# Side-chain substitutions in a minibinder against HPr

The target is an HPr family phosphocarrier protein from a Deltaproteobacteria bacterium.

Target sequence: MATLTKSLIIRNPRGLHVRAATVLANALKPFDAEVTITLGEQSANAKSVMHLLLLTAGQGAEVEVSAVGPQAPEAMDAVSDVITDGFGESG

Its site combines helical residues, including Val18, Thr22 and the stretch around Met50 and Leu54, with loop residues such as Arg14 and Ser48. The binder is a helical protein of 81 residues.

Starting sequence: SSSSSEEFLNLVLSEEMAEELKDVVESIAKEYKTKEEVEDVASGKLEIIIKKLAEEFSDEEKEEVKEYLYKKMEEYIEEVQ

Modelled complex:
């Protein structure tokens, strides 16, 4: 299975705080794919809120997203949409 | 009422979140070899998690969450040793 990778910028003012992490993890759970988000030397299982919180990714952080598995393209599209939408935050 | 702090308190105290903490501890135990290393790394990571979660809670809720998560972390460290 091919590994997909993409670099994305965290856009929302609060970054990967609890609500953002929950939105992202929930959006990815339906997909049969392993999704990893990396910031510097730290990596997180994107389906885990606690792993995501440990990244301490703030606004402007450049993260590398990797996806592998039968639904890696769908998962990559989903994570890209959630991150570029600022995790659905209006403020 | 708002679904903000109450919602996340219920989430954090849930069995689902306890399983996520267990996964964090297990990942640490795969990377480090001694109990002391695992305890040190896990404590540091938990402080980060609590700090992030605390942004959503009252002072009273923060203490409840902190006590719960530290207790669970210690349980999981013992399980992986």
């Amino acid at each position: 299975m091919a590994t997909l990778t993409k670099s994305l910028i965290i856009r929302n003012p609060r970054g990967l705080h609890v609500r953002a992490a929950t939105v992202l993890a929930n959006a990815l759970k339906p997909f049969d794919a392993e999704v990893t988000i990396t910031l510097g030397e730290q990596s997180a299982n994107a389906k885990s809120v606690m792993h995501l919180l440990l990244l301490t990714a703030g606004q402007g952080a450049e993260v590398e997203v990797s996806a592998v598995g039968p639904q890696a393209p769908e998962a990559m599209d989903a994570v890209s949409d959630v991150i570029t939408d600022g995790f659905g935050e209006s403020g | 009422s708002s679904s903000s702090s109450e919602e996340f308190l219920n989430l954090v105290l849930s069995e689902e979140m306890a399983e996520e903490l267990k996964d964090v501890v297990e990942s640490i135990a795969k990377e480090y070899k001694t109990k002391e290393e695992v305890e040190d790394v896990a404590s540091g990571k938990l402080e980060i998690i609590i700090k992030k979660l605390a942004e959503e809670f009252s002072d009273e809720e923060k203490e409840e969450v902190k006590e719960y998560l530290y207790k669970k972390m210690e349980e999981y460290i013992e399980e992986v040793q």

The structures, like the effect of every sequence change, are computed rather than measured. Each mutant is built on and compared with the working design, the best one so far.

## F8V/M17Q/E56L

In the binder, Phe8 rests on the target's Val18 and Arg19, Met17 lies against Val49 and Met50, and Glu56 touches Val18 while forming a salt bridge with Arg14. The mutant is predicted to bind more weakly. Val8 and Gln17 only graze the target, and Leu56 finds no steady partner. Lost packing and lost charge pairing could both contribute.

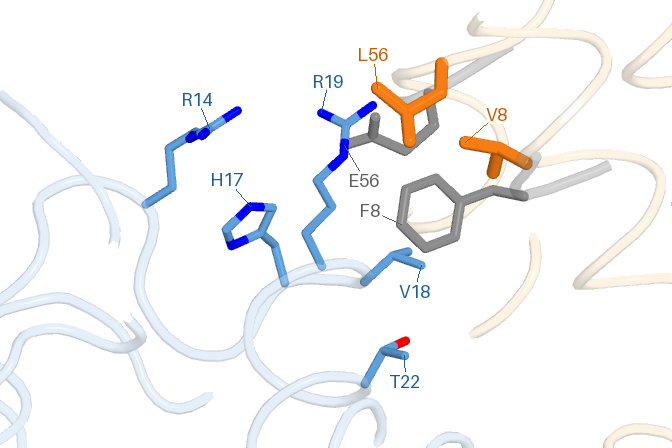
E56L and F8V near target Arg14, Val18 and Arg19, with old side chains gray, new ones orange and target residues blue. Here and below, any dashes link polar atoms that lie close in one sampled model; only those that persist from model to model count as bonds in the text.

## M17F/E55D/L69V

Binder Met17 covers target Val49 and Met50, while Glu55 brushes His17 and Leu69 brushes Met50. The predicted loss is large, and the binder can no longer be placed reliably. A rigid ring may fit poorly where flexible methionine sat, although the other substitutions could be responsible.

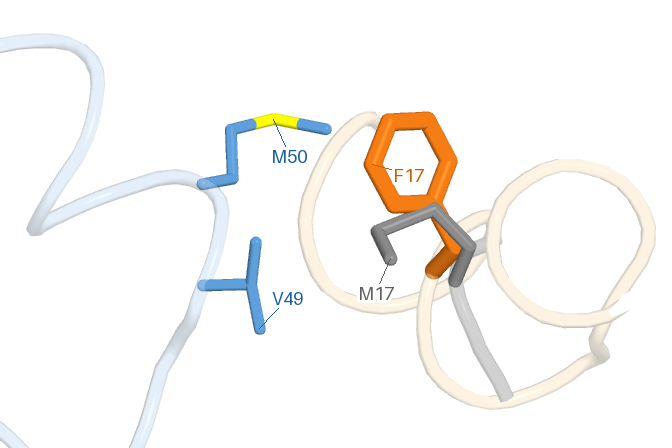
M17F beside target Val49 and Met50.

## L21F/L53T/E56D

Binder Leu21 contacts target Met50, binder Leu53 meets Val18 and the target's own Leu53, and Glu56 pairs with Arg14. These substitutions are expected to hurt. Phe21 hardly reaches Met50, Thr53 keeps only Val18, and binder Glu20 loses its packing on Val49. Asp56 pairs with both Arg14 and Arg19 and hydrogen-bonds to His17, so the loss more likely comes from poorer hydrophobic packing.

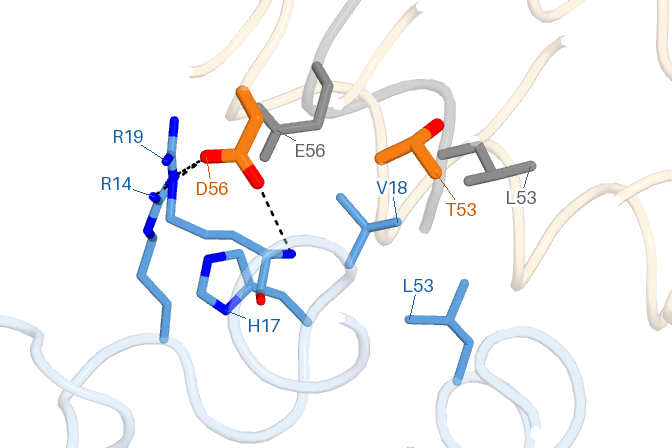
E56D and L53T with target Arg14, His17, Val18, Arg19 and Leu53.

## F8L/S27E

Binder Phe8 lies on target Val18 and Arg19, and Ser27 only skims His51. This mutant is predicted to bind much more tightly and becomes the working design. Leu8 preserves both contacts, while the longer Glu27 reaches His51, lying against it and forming a hydrogen bond. That bond is an appealing explanation, but leucine may also fit better than the ring did.

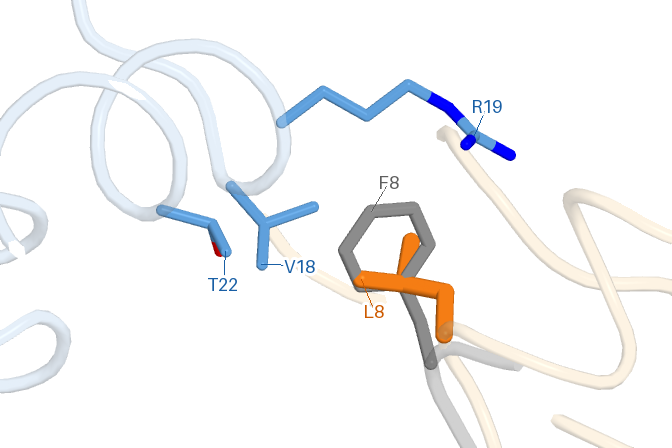
F8L near target Val18, Arg19 and Thr22.

## L11Q/E55A

Binder Leu11 touches target Thr22, and Glu55 now forms a salt bridge with Arg14. Predicted binding is essentially unchanged, and neither substitution is kept. Gln11 adds a hydrogen bond to Thr22, whereas Ala55 loses hold of the target. A gain and a loss may be cancelling.

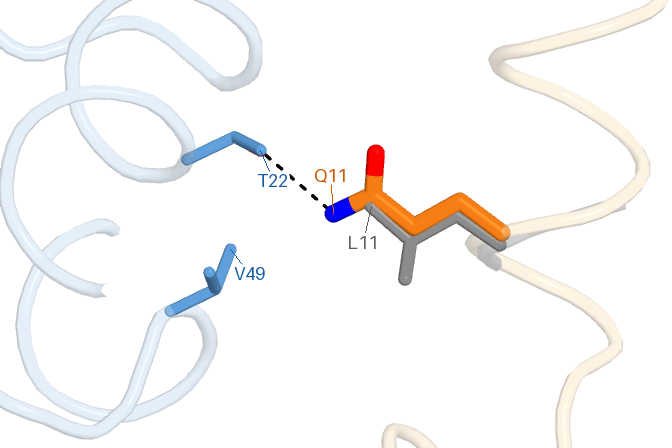
L11Q with target Thr22 and Val49.

## S5Q/E20T

Binder Ser5 grazes target Arg19. Glu20 lies along Ser48, Val49 and Met50, hydrogen-bonding to Ser48 and to the backbone of the other two. The pair is expected to hurt badly, and no dependable complex emerges. Glutamate is well suited to accepting bonds from a hydroxyl and backbone amides together, and threonine is probably too short to take over.

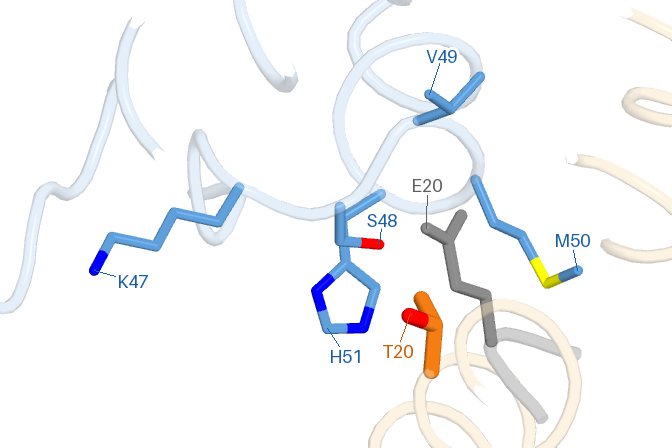
E20T facing target Ser48, Val49 and Met50.

## M17D/I49K

Binder Met17 sits against target Val49 and Met50, and Ile49 against Met50 and Leu54. Binding is predicted to be far weaker, with the binder's position left uncertain. Both substitutions bring charge to a greasy patch, where shedding water would probably be costly.

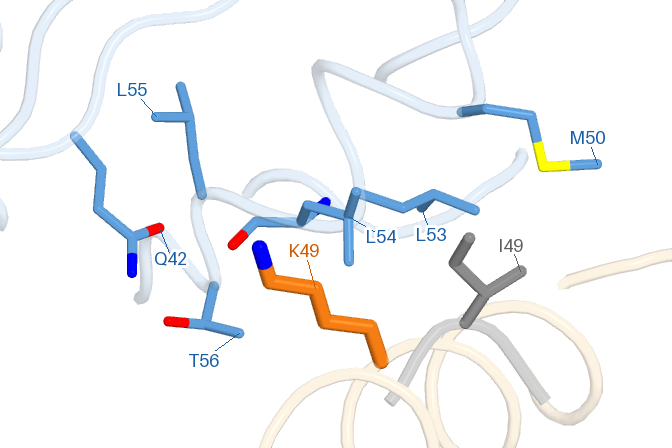
I49K laid onto the earlier design's pose, near target Met50, Leu53 and Leu54.

## K45H/E56I

Binder Lys45 leans on target Leu54, while Glu56 pairs with Arg14 and Arg19 and touches Val18. The result is a large predicted loss. His45 still meets Leu54, but Ile56 retains only Val18. The binder also loses Glu55's bridge to Arg14 and Leu8's contact with Val18. As with E56L, leaving the arginines without an acidic partner is a likely cause.

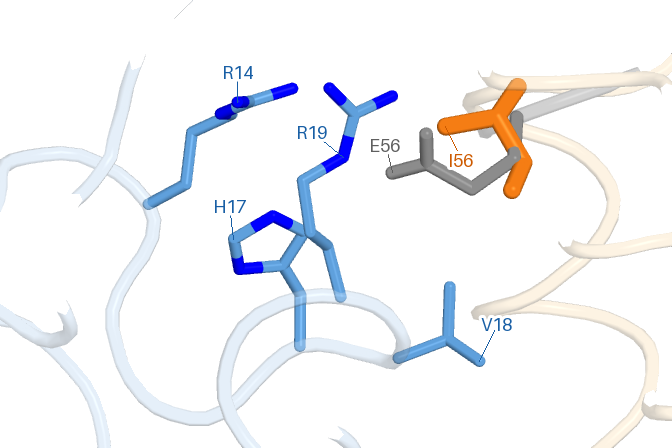
E56I among target Arg14, Val18 and Arg19.

## E20A/V24L

Binder Glu20 hydrogen-bonds to target Ser48 and the adjoining backbone, and Val24 touches His51 and Leu54. The mutant is predicted to bind much more weakly. Leu24 keeps both neighbours and Leu21 gains contact with Met50, but Ala20 merely touches Met50, and Glu55 parts from Arg14. The missing hydrogen bonds at position 20 seem the likeliest reason.

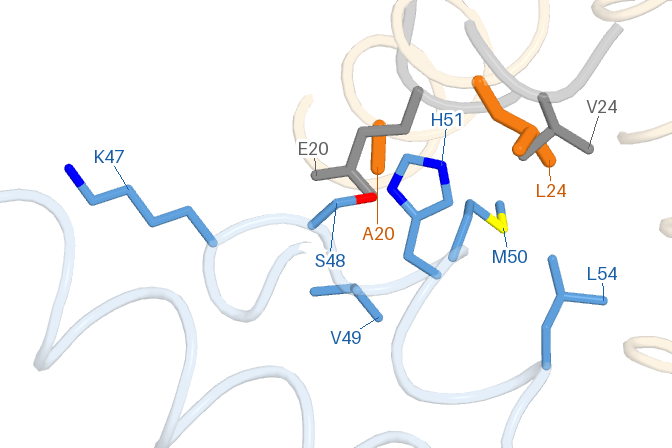
E20A and V24L with target Ser48, Val49, Met50, His51 and Leu54.

## V24I/E27S

Binder Val24 contacts target His51 and Leu54, and Glu27 hydrogen-bonds to His51. The prediction hardly moves, so the working design stays. Ile24 trades Leu54 for Met50, which Leu21 also engages, while Ser27 has no steady contact. Better packing may offset the lost bond, or that bond may matter less than it first appeared to.

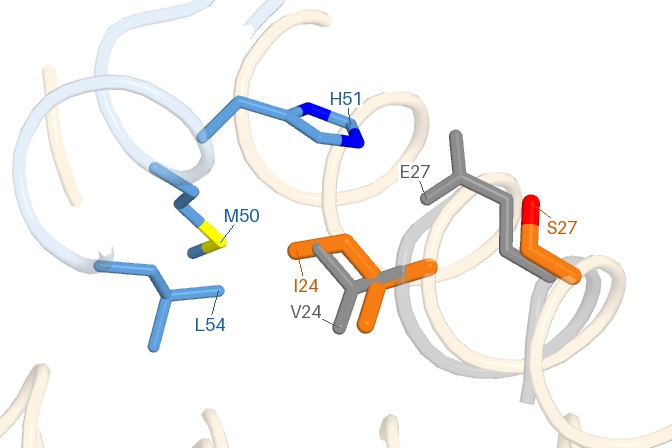
V24I and E27S beside target Met50, His51 and Leu54.

## S4A/D23T

Binder Ser4 hydrogen-bonds to target Arg19, and Asp23 just reaches His51. These substitutions are expected to make little difference and are set aside. Ala4 gives up the bond, while Thr23 settles against His51. Both contacts may be peripheral, or their effects may balance.

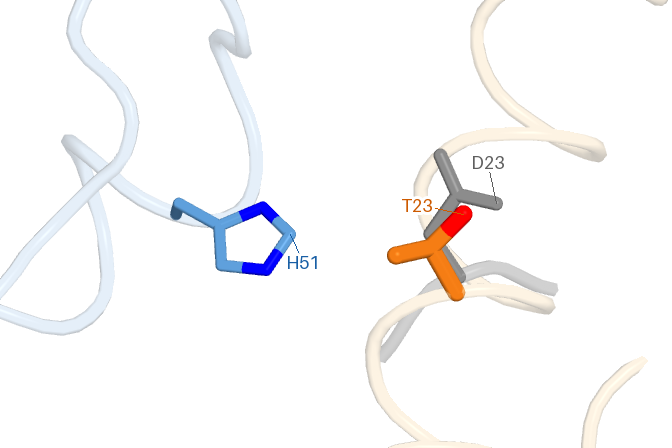
D23T next to target His51.

## L8E/E20K/K45V

Binder Leu8 contacts target Val18 and Arg19, Glu20 bonds to the segment from Ser48 to Met50, and Lys45 rests on Leu54. A steep loss is predicted, with no trustworthy placement of the binder. Lysine cannot accept the hydrogen bonds that Glu20 did, which may be explanation enough, though a charge beside Val18 could add to the damage.

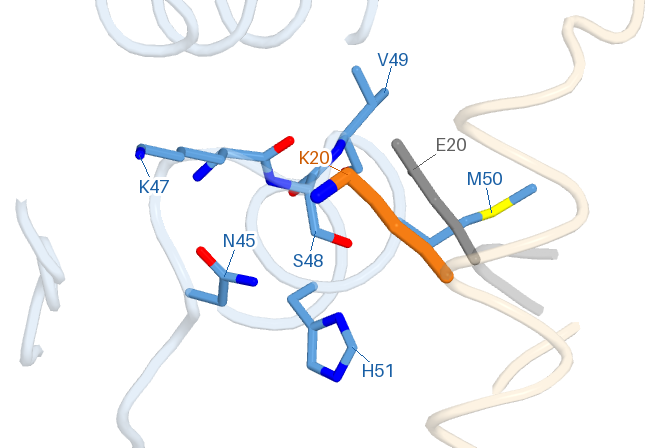
E20K laid onto the earlier design's pose, near target Ser48, Val49 and Met50.

## L11Q/V24I

Binder Leu11 lies against target Thr22, and Val24 against His51 and Leu54. Together these substitutions give a predicted gain, and both enter the working design. Gln11 hydrogen-bonds to Thr22, and Ile24 covers Met50 and His51. Leu21 joins it on Met50, although Leu8 slips off Arg19. Each substitution appeared earlier in a neutral pair, which suggests that losing Glu55 or Glu27 may have masked a benefit.

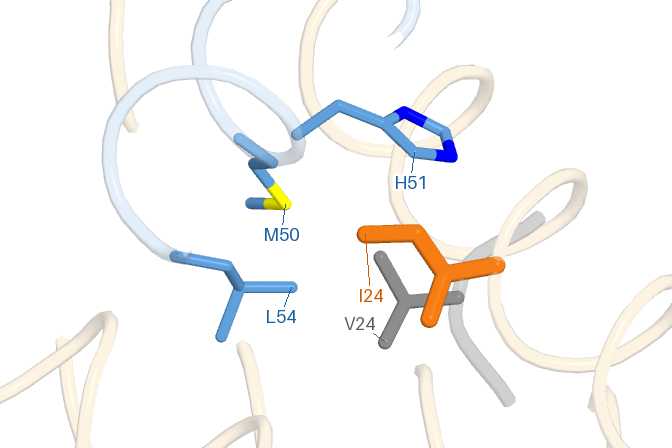
V24I with target Met50, His51 and Leu54.

## S4A/E56D/F57L

Binder Ser4 bonds to target Arg19, Glu56 contacts Arg14, Arg19 and Val18, and Phe57 lies in a loop with no steady target partner. The mutant is predicted to bind more tightly, and all three substitutions are carried forward. Asp56 keeps only the Arg14 bridge, and neither Ala4 nor Leu57 holds the target, so the contacts do not explain the gain. Aspartate is evidently tolerated here, which makes L21F and L53T stronger suspects for the earlier loss.

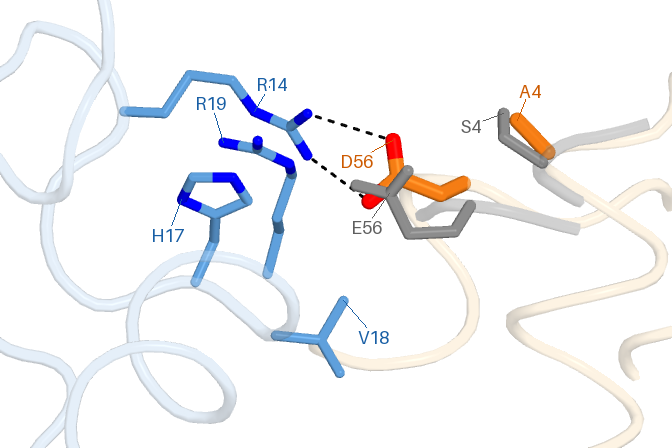
E56D and S4A near target Arg14, Val18 and Arg19.

## L21M/D23Y

Binder Leu21 sits on target Met50, and Asp23 brushes His51. This pair is expected to hurt and is not kept. Met21 still meets Met50 and Tyr23 only skims His51, but binder Glu27 no longer lies against that histidine. The bulky tyrosine may disturb its neighbour, or methionine may fill its space less well.

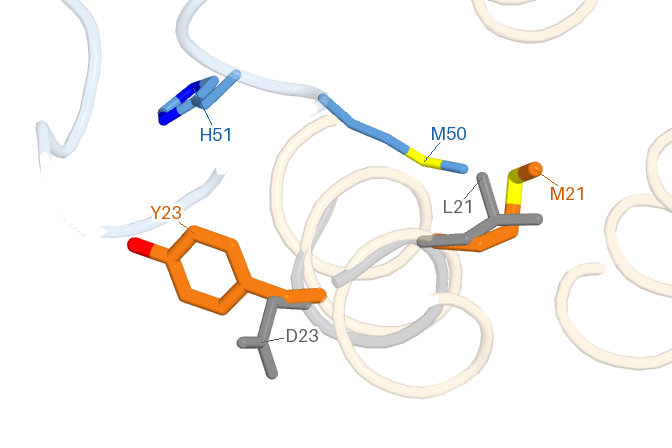
L21M and D23Y beside target Met50 and His51.

## V38L/L53I

Binder Val38 has no steady target contact, while binder Leu53 touches the target's Val18 and Leu53. Predicted binding stays about level, and the working design is unchanged. Leu38 remains off the interface and Ile53 keeps only Val18. Threonine lost the same contact, so hydrophobic character may matter more here than reaching the target's Leu53.

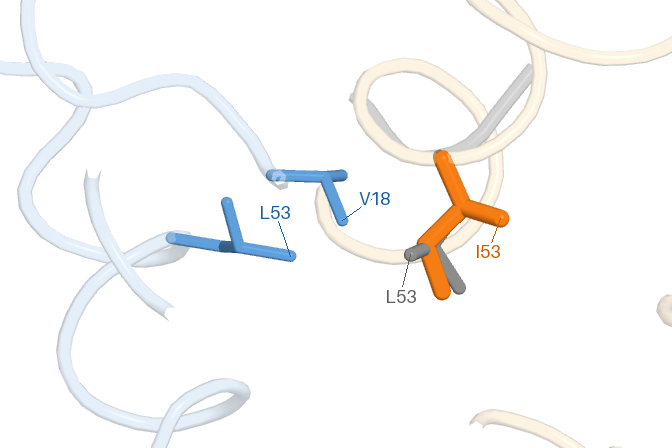
L53I with target Val18 and Leu53.

## The final design

The best design carries S4A/F8L/L11Q/V24I/S27E/E56D/F57L. It is predicted to bind much more tightly than the start, and its interface is modelled with confidence.

Final sequence: SSSASEELLNQVLSEEMAEELKDIVEEIAKEYKTKEEVEDVASGKLEIIIKKLAEDLSDEEKEEVKEYLYKKMEEYIEEVQ

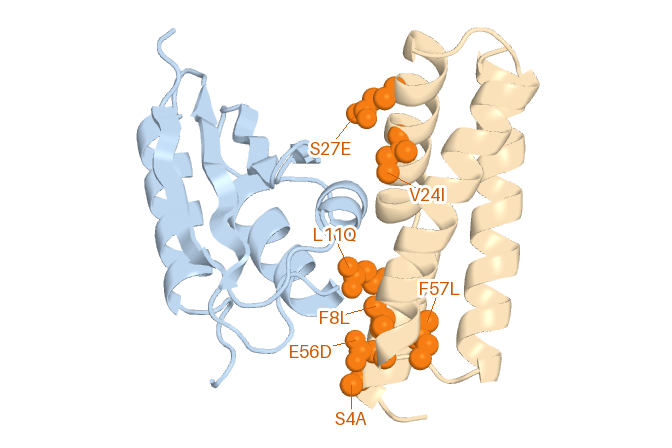
The final complex, with the target pale blue, the binder pale orange and side chains that differ from the start as orange spheres.

## What this target wants

The predictions favor hydrophobic cover for the target's Val49, Met50 and Leu54, supplied by binder Met17, Leu21, Ile24, Ile48 and Ile49, with help from Leu69 and the aliphatic stem of Lys45. Target Val18 suits aliphatic side chains such as binder Leu8 and Leu53.

Among polar contacts, they favor keeping binder Glu20 against target Ser48 and the adjoining backbone, since every mutant replacing it shows a large predicted loss. Target Arg14 calls for an acid at binder position 56, supported by Glu55. Binder Gln11 and Glu27 offer hydrogen bonds to Thr22 and His51, and Glu16, never varied, pairs with target Lys29.

The predictions argue against charge in the hydrophobic patch, aromatic rings at binder positions 17 and 21, and hydrophobic replacements at 56. Because every mutant combines substitutions, each of these preferences remains an inference.